The target is an adenylate/guanylate cyclase domain-containing protein from Treponema sp.

Target sequence: MPKEVSVELTEHPGKTIAQDFPNVTVLFTDIVGFTKISGYMTADEVVNMLNKMVSLFYERARREGIEKIKTIGDAYMAAAGLTKDYDNGGAVKMIDFARGLLDDINSFNKDSAVKIQIRLGINTGNLVAGVIGKTKFIYDIWGDTVNVASRMESTGEPMKIHVSEETYEQTKEKFAYGNSIDIEVKGKGLMKTYFL

Starting minibinder sequence: MTIKEILDLAAKFYKENGLTMEEFFIIVIATFDLAYFLDDPEGFITVSVDALERFFEAQASTEESKKILKRFIEYLREVER

Here is the predicted structure of the unmutated complex.
Amino acid sequence: MPKEVSVELTEHPGKTIAQDFPNVTVLFTDIVGFTKISGYMTADEVVNMLNKMVSLFYERARREGIEKIKTIGDAYMAAAGLTKDYDNGGAVKMIDFARGLLDDINSFNKDSAVKIQIRLGINTGNLVAGVIGKTKFIYDIWGDTVNVASRMESTGEPMKIHVSEETYEQTKEKFAYGNSIDIEVKGKGLMKTYFL
Amino acid sequence: MTIKEILDLAAKFYKENGLTMEEFFIIVIATFDLAYFLDDPEGFITVSVDALERFFEAQASTEESKKILKRFIEYLREVER
């Protein structure tokens, strides 16, 4: 039960539990313009703004069946298709989720004196997920698929959805993408990417 | 500590230690991420500094976030004293 989490967080068995998943879609998103925002807000105002935004994103993820895996730092991380079935619809589900996040930001901006933008990056592939290490009791994902998704976010454009070729190939029949754009990804060379 | 107490201390840490707003964002987002991990929207659950440290270590993905969150944990231990 969730009410015992403080005990669970401090008392971990010394086990690694990790599973391979064949076709997982990963999203990263980050807030653009931190420096601008800081010029107009107190610390308390920042906390209130982030509470509202995080609540909107979390409730959408819960409603749409997206696993919100927050990577601490400048970016949110989420996953879809954490199943053993290759044909799981996770990529389409994640694109719908990403479009919903943009809608949430637009709605937030209508009611806010401070306007914010996000970048979104998405990749699809196999990865490892689970609980790893003696001191960790939190579900996480890792592997090359995660790193490429992060690269899609960091090379993206404000308020646009930037996707890898694999995500594009799995979703091109349902969504209208622009022309491909090549980017250089450290350790992988040039990769074709798409904006939606 | 409750989520609110952690956030209040994060604000104090930011003001007293010359953090950038980006660094402050990292701490605040990580703390709200914990709140949603705990499914504790009313903020009733308390978390020890040791448990908070484990959560932050599991979630940090960049060297910068690891460094800032480690500094915040050290601050919390000094305050807890």

All structures and outcomes described here are computed, and none rests on a binding measurement.

## Variant 1

With Phe25→Leu + Phe55→Tyr + Gln59→Asn, predicted binding falls below that of the reference (the best design so far, here the starting binder). Phe25 originally lies against target Ile31, Phe34 and Leu50, and Phe55 against target Ile138. The variant cannot be placed reliably, so its contacts offer no explanation.

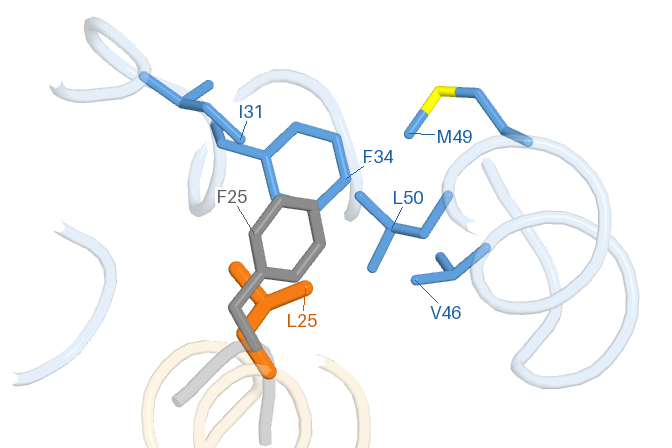
Phe25→Leu (old side chain gray, new orange) beside target Ile31, Phe34 and Leu50 (blue). Dashes in these pictures mark polar contacts in a single prediction; the text counts only contacts that most of the models share.

## Variant 2

For this binder, Tyr14→Val + Phe32→Arg + Ser61→His is predicted to hinder binding severely. Tyr14 originally meets target Ala43, and Phe32 covers target Val47, Leu50 and Asn51. A charge may be costly on this largely nonpolar patch, but the variant's pose is too uncertain to tell.

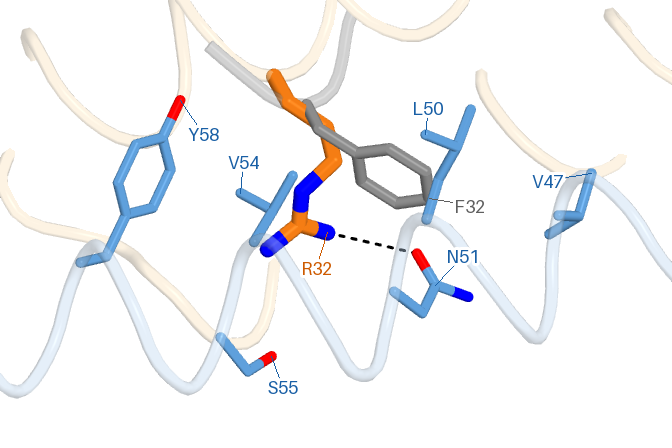
Phe32→Arg beside target Val47, Leu50 and Asn51.

## Variant 3

The binder bearing Phe25→Tyr + Phe37→Tyr + Arg54→Glu is predicted to engage the target more tightly than the reference. In helix 2, Tyr25 retains packing against target Phe34 and Leu50 and hydrogen-bonds to the target's Asp74 backbone, while Tyr37 adds bonds to the backbone of target Phe137 and Ile138. In helix 3, position 54 trades a bond to target Leu9 for bonds to target Lys134 and Thr135. These polar links plausibly anchor both helices, and all three mutations are carried forward.

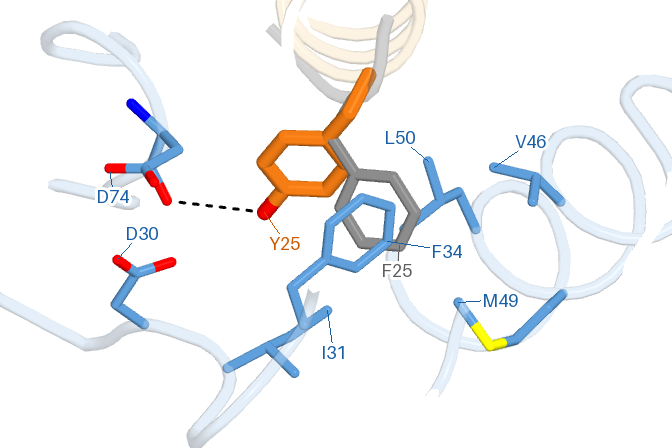
Phe25→Tyr beside target Phe34, Leu50 and Asp74.

## Variant 4

The prediction for Leu7→Trp + Glu22→Arg is that binding goes down. Arg22 loses the hydrogen bond and packing that Glu22 makes with target Thr35, and Trp7 finds no stable partner. Binder Asp33 also loses its bond to target Thr71, so weaker polar anchoring is a likely cause.

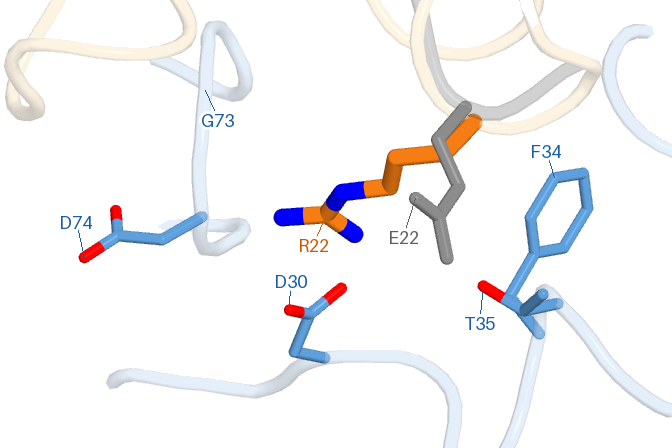
Glu22→Arg beside target Phe34, Thr35 and Asp74.

## Variant 5

For this binder, Glu22→Asp + Ala58→Leu helps predicted binding. The shorter Asp22 preserves the bond to target Thr35. Leu58 in helix 3 keeps alanine's contacts with target Ile132 and Ile138 and also reaches target Gly133, probably filling this nonpolar site better. Both mutations are kept.

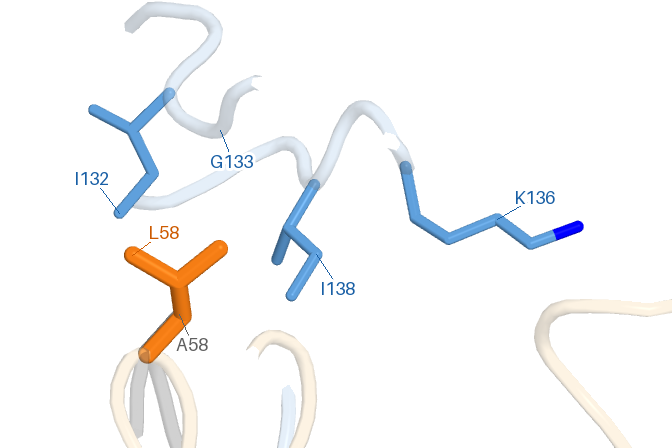
Ala58→Leu beside target Ile132, Gly133 and Ile138.

## Variant 6

The binder bearing Phe32→Leu + Ala51→Gly is expected to hold the target more tightly than the reference. Leu32 stays against target Leu50 and Asn51 but exchanges target Val47 for Val54, perhaps fitting that helix better. Position 51 still only grazes target Lys136, whose backbone gains a bond to binder Glu54. Both mutations join the reference.

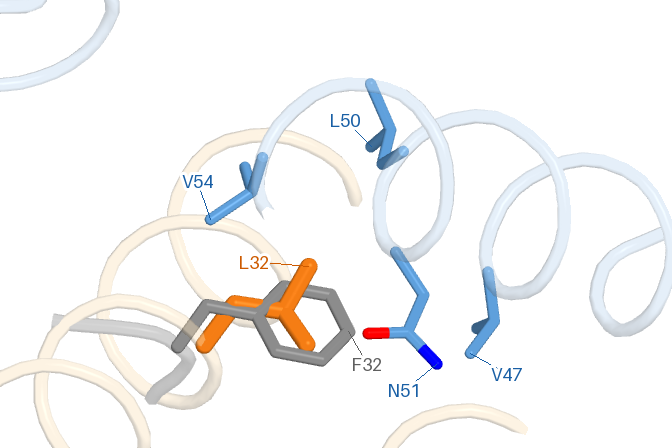
Phe32→Leu beside target Val47, Leu50, Asn51 and Val54.

## Variant 7

For Tyr14→Met + Phe24→Tyr + Leu58→Met, computed binding is sharply down. Position 14 largely withdraws from target Ala43. Tyr24 bonds to that residue's backbone but loses target Val47, and Met58 leaves target Ile132 and Gly133 for Lys136. Lost packing at several sites seems to outweigh the new bond.

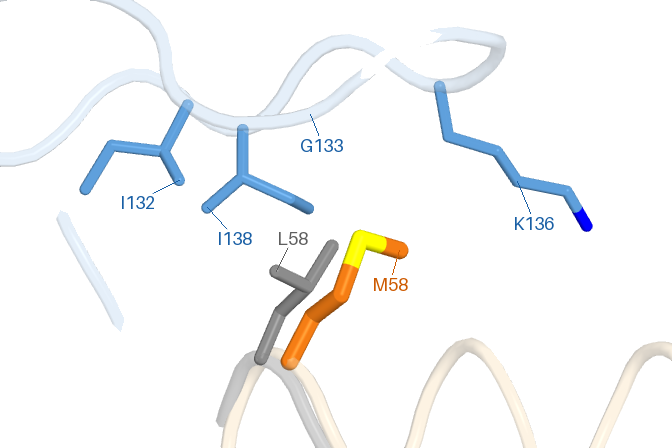
Leu58→Met beside target Ile132, Lys136 and Ile138.

## Variant 8

In this binder, Leu34→Tyr + Tyr36→Gln + Gln59→Met is predicted to help binding. Tyr34 packs against and hydrogen-bonds to target Lys136, whereas leucine has no lasting contact. Gln36 remains on target Tyr58 and adds bonds to target Lys68 and the Val54 backbone. Met59 extends the packing from target Lys70 to Ile72 and Ile138, which should suit its flexible, nonpolar chain. All three are carried forward, their separate contributions unresolved.

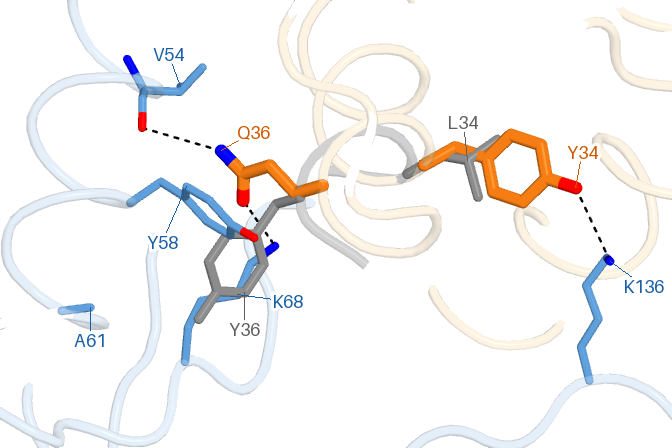
Tyr36→Gln and Leu34→Tyr beside target Val54, Tyr58, Lys68 and Lys136.

## Variant 9

The binder bearing Leu7→Glu + Asp22→Glu + Glu54→His is modelled to bind less tightly than the reference. Glu7 places a charge against target Val47, while Glu22 keeps the bond to target Thr35. His54 still bonds to the target loop's backbone but loses the bond to the target Thr135 side chain. Either the new charge or this loss could contribute.

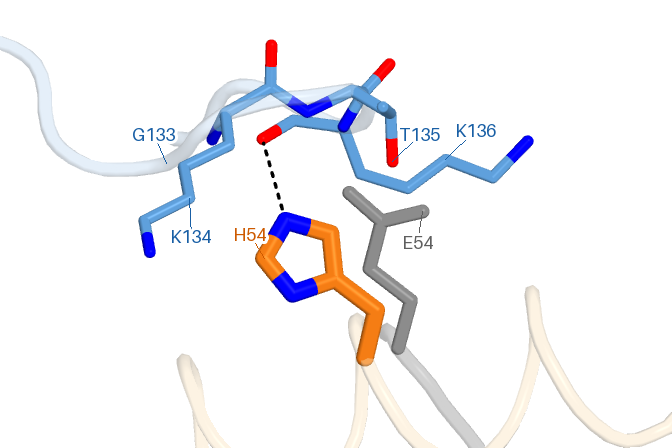
Glu54→His beside target Lys134, Thr135 and Lys136.

## Variant 10

With Ile29→Val + Ser65→Glu + Arg81→Gln, predicted binding is flat. The smaller Val29 keeps target Thr71 but loses target Leu50, Glu65 gains a bond to the backbone of target Gly73, and position 81 stays off the interface. Binder Tyr25 loses the bond it makes to target Asp30 in the reference. These changes may offset one another, and none is kept.

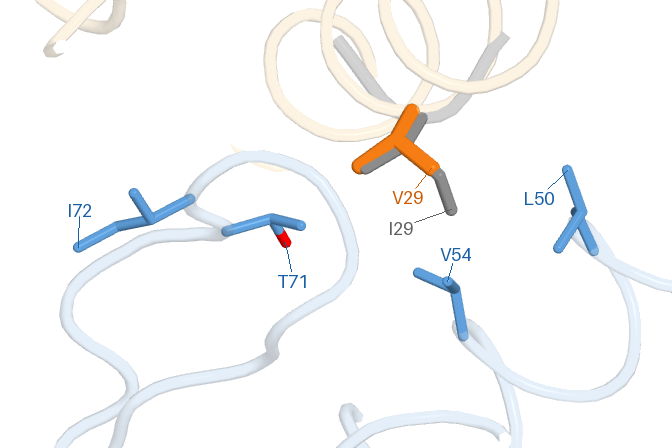
Ile29→Val beside target Leu50 and Thr71.

## Variant 11

For this binder, Ala11→Trp + Tyr25→Ile + Leu32→Val greatly hinders predicted binding. Ile25 lacks the hydroxyl to bond with target Asp30, and the shorter Val32 no longer reaches target Leu50. Trp11 settles on target Ala43 as binder Tyr14 and Phe24 lose it, which suggests crowding by the large indole.

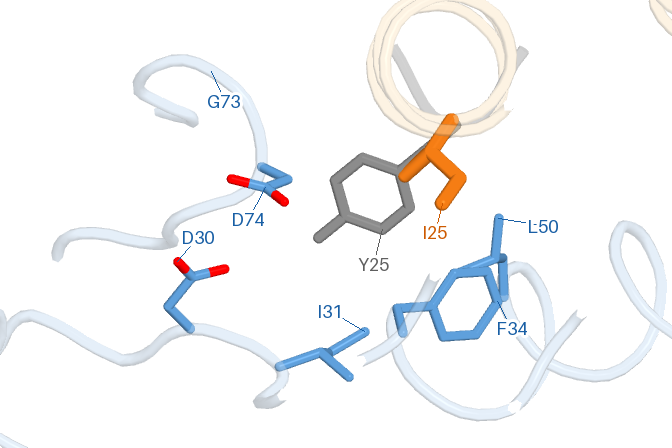
Tyr25→Ile beside target Asp30, Phe34 and Leu50.

## Variant 12

The binder bearing Leu7→His + Asp33→Ala + Phe55→Met is predicted to engage less tightly than the reference. Ala33 touches target Ile72 but forfeits aspartate's salt bridge to target Lys68 and hydrogen bond to target Thr71. His7 remains on target Val47, and closer packing of Met55 against target Lys136 and Ile138 apparently fails to compensate.

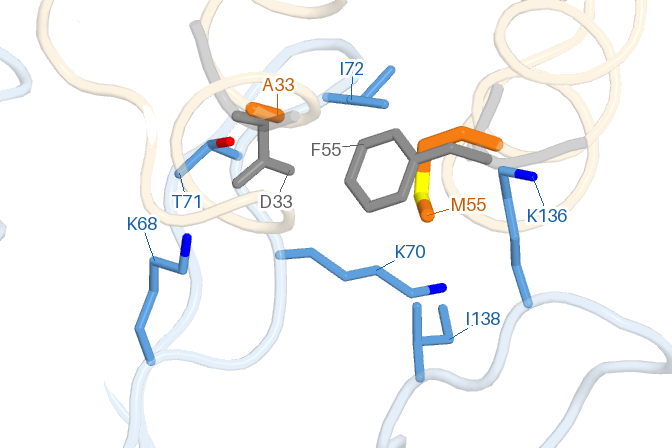
Asp33→Ala and Phe55→Met beside target Lys68, Thr71, Lys136 and Ile138.

## Variant 13

The prediction for Leu32→Tyr + Asp33→Ser + Met59→Tyr is a large drop in binding. Tyr32 loses target Leu50 and Val54, and neutral Ser33 cannot form the salt bridge to target Lys68. Tyr59 meets target Thr71 instead of Lys70, Ile72 and Ile138. The drop probably reflects losing nonpolar packing and charge pairing together.

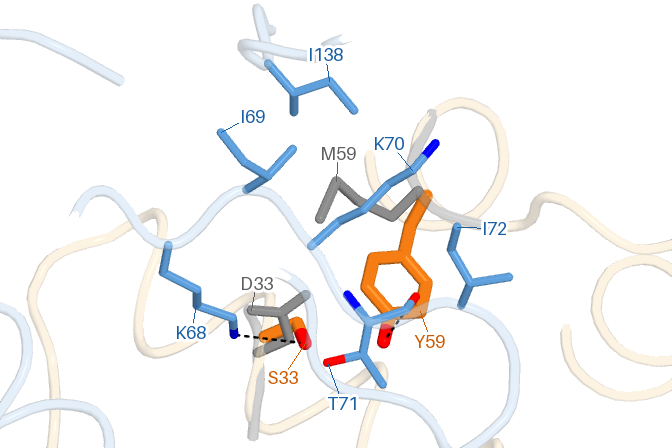
Met59→Tyr and Asp33→Ser beside target Lys68, Thr71 and Ile72.

## Variant 14

For this binder, Ile29→Val + Ser65→Glu is computed to be binding-neutral, and the reference stands. Val29 again loses target Leu50, while Glu65 only brushes target Gly73. The match with variant 10 suggests that neither Arg81→Gln nor the Glu65 hydrogen bond matters much.

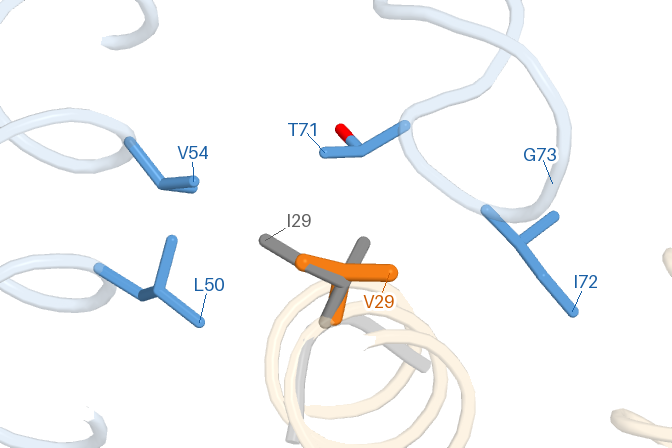
Ile29→Val beside target Leu50, Val54 and Thr71.

## Variant 15

The binder bearing Met21→Gln + Asp33→Tyr + Tyr37→Glu is expected to bind less tightly than the reference. Gln21 gives up packing against target Phe34 and Val46 and bonds to target Ser38. Tyr33 rests on target Val54 without the salt bridge, and Glu37 loses target Lys136 and Phe137. Removing two polar anchors from helix 2 is a plausible cause.

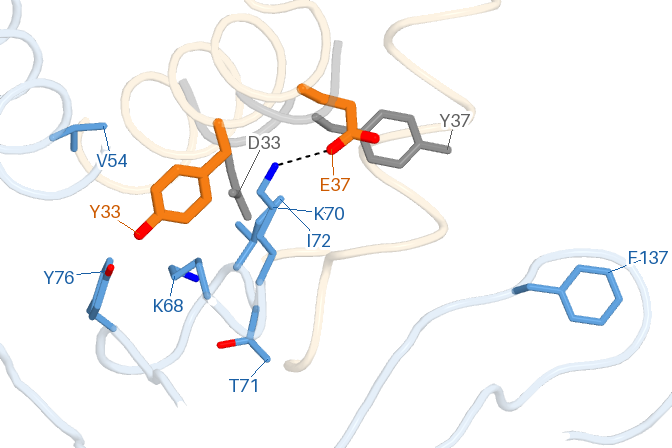
Asp33→Tyr and Tyr37→Glu beside target Val54, Lys68, Lys70 and Phe137.

## Variant 16

With Met21→Lys + Ser65→Glu, predicted binding is essentially unchanged. Lys21 leaves target Phe34 and Val46 but lies along target Thr35 and Ser38, bonding to the latter's backbone. Glu65 bonds to the backbone of target Gly73. Polar gains may balance the lost packing, and neither mutation is kept.

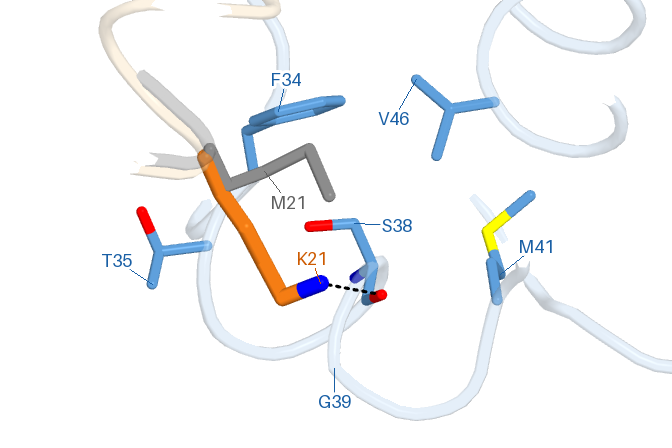
Met21→Lys beside target Phe34, Thr35, Ser38 and Val46.

## Variant 17

In this binder, Ala11→Ile + Phe24→Tyr + Met59→Phe hinders modelled binding. Ile11 adds packing against target Ala43, Asp44 and Val47, but Tyr24 again loses target Val47. Phe59, like tyrosine before it, abandons methionine's partners for target Thr71, suggesting that a rigid ring fits poorly here.

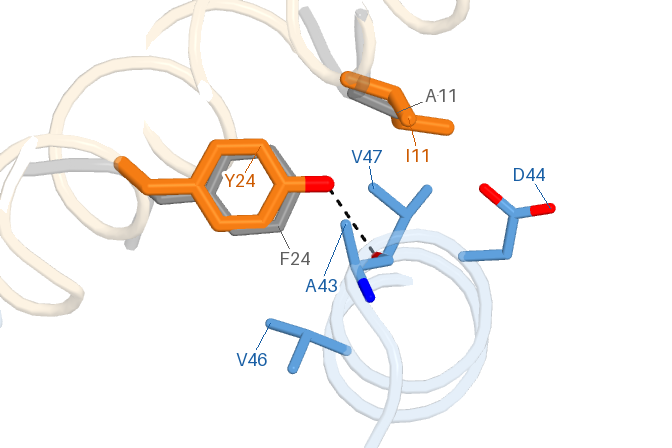
Phe24→Tyr and Ala11→Ile beside target Ala43, Asp44 and Val47.

## Variant 18

The binder bearing Phe55→Gln + Ser65→Ile is predicted to engage less tightly than the reference. Gln55 packs against target Lys136, whereas phenylalanine only skims target Ile72, Lys136 and Ile138. Position 65 remains marginal, near target Gly73. These small contact changes do not explain the loss.

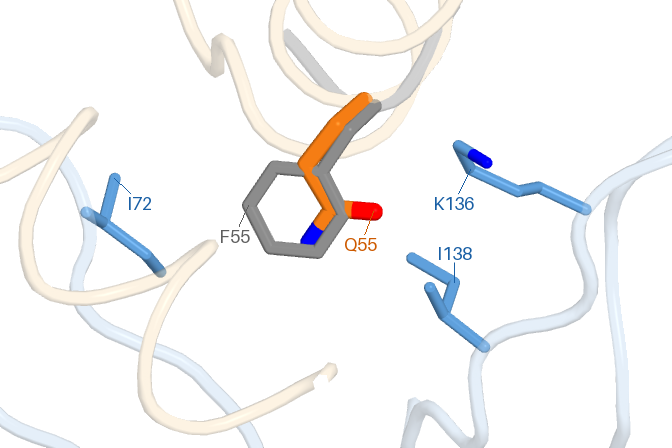
Phe55→Gln beside target Ile72, Lys136 and Ile138.

## Resulting design

The best design is variant 8, whose predicted binding is far better than the starting binder's and whose interface is modelled with confidence. It carries Glu22→Asp + Phe25→Tyr + Phe32→Leu + Leu34→Tyr + Tyr36→Gln + Phe37→Tyr + Ala51→Gly + Arg54→Glu + Ala58→Leu + Gln59→Met.

Final sequence: MTIKEILDLAAKFYKENGLTMDEFYIIVIATLDYAQYLDDPEGFITVSVDGLEEFFELMASTEESKKILKRFIEYLREVER

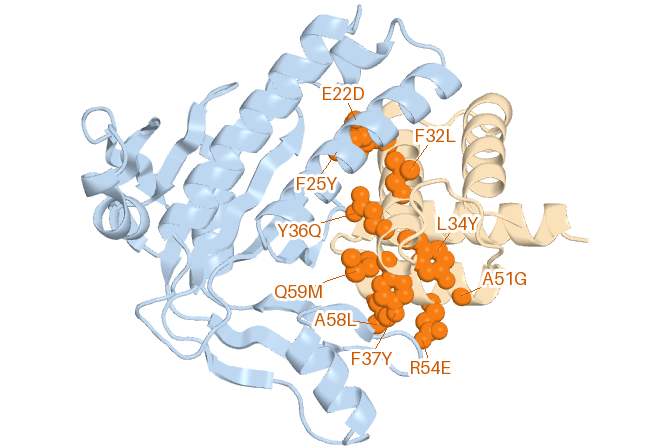
The final complex, with the target pale blue, the binder pale orange and side chains that differ from the start as orange spheres.

## What the predictions favor

Because mutations are tested in groups, preferences at single positions are inferences. The predictions favor a nonpolar face on binder helix 2, with Phe24, Tyr25, Val28 and Leu32 covering target Phe34, Val46, Val47, Leu50 and Val54. Polar anchors surround it: an acid at 22 for target Thr35, the Tyr25 hydroxyl for target Asp30, Asp33 and Gln36 for target Lys68, and tyrosines at 34 and 37 for target Lys136 and Phe137. On helix 3, they favor Glu54 for the target's Thr135–Lys136 loop, Leu58 for target Ile132 and Ile138, and flexible Met59 for target Ile72 and Ile138.

Binder positions 21, 29, 65 and 81 tolerate some change. The predictions argue against aliphatic residues at 25, arginine, valine or tyrosine at 32, tyrosine at 24, methionine at 58 and aromatic rings at 59. Every tested replacement of Asp33 or Phe55 also accompanies weaker predicted binding.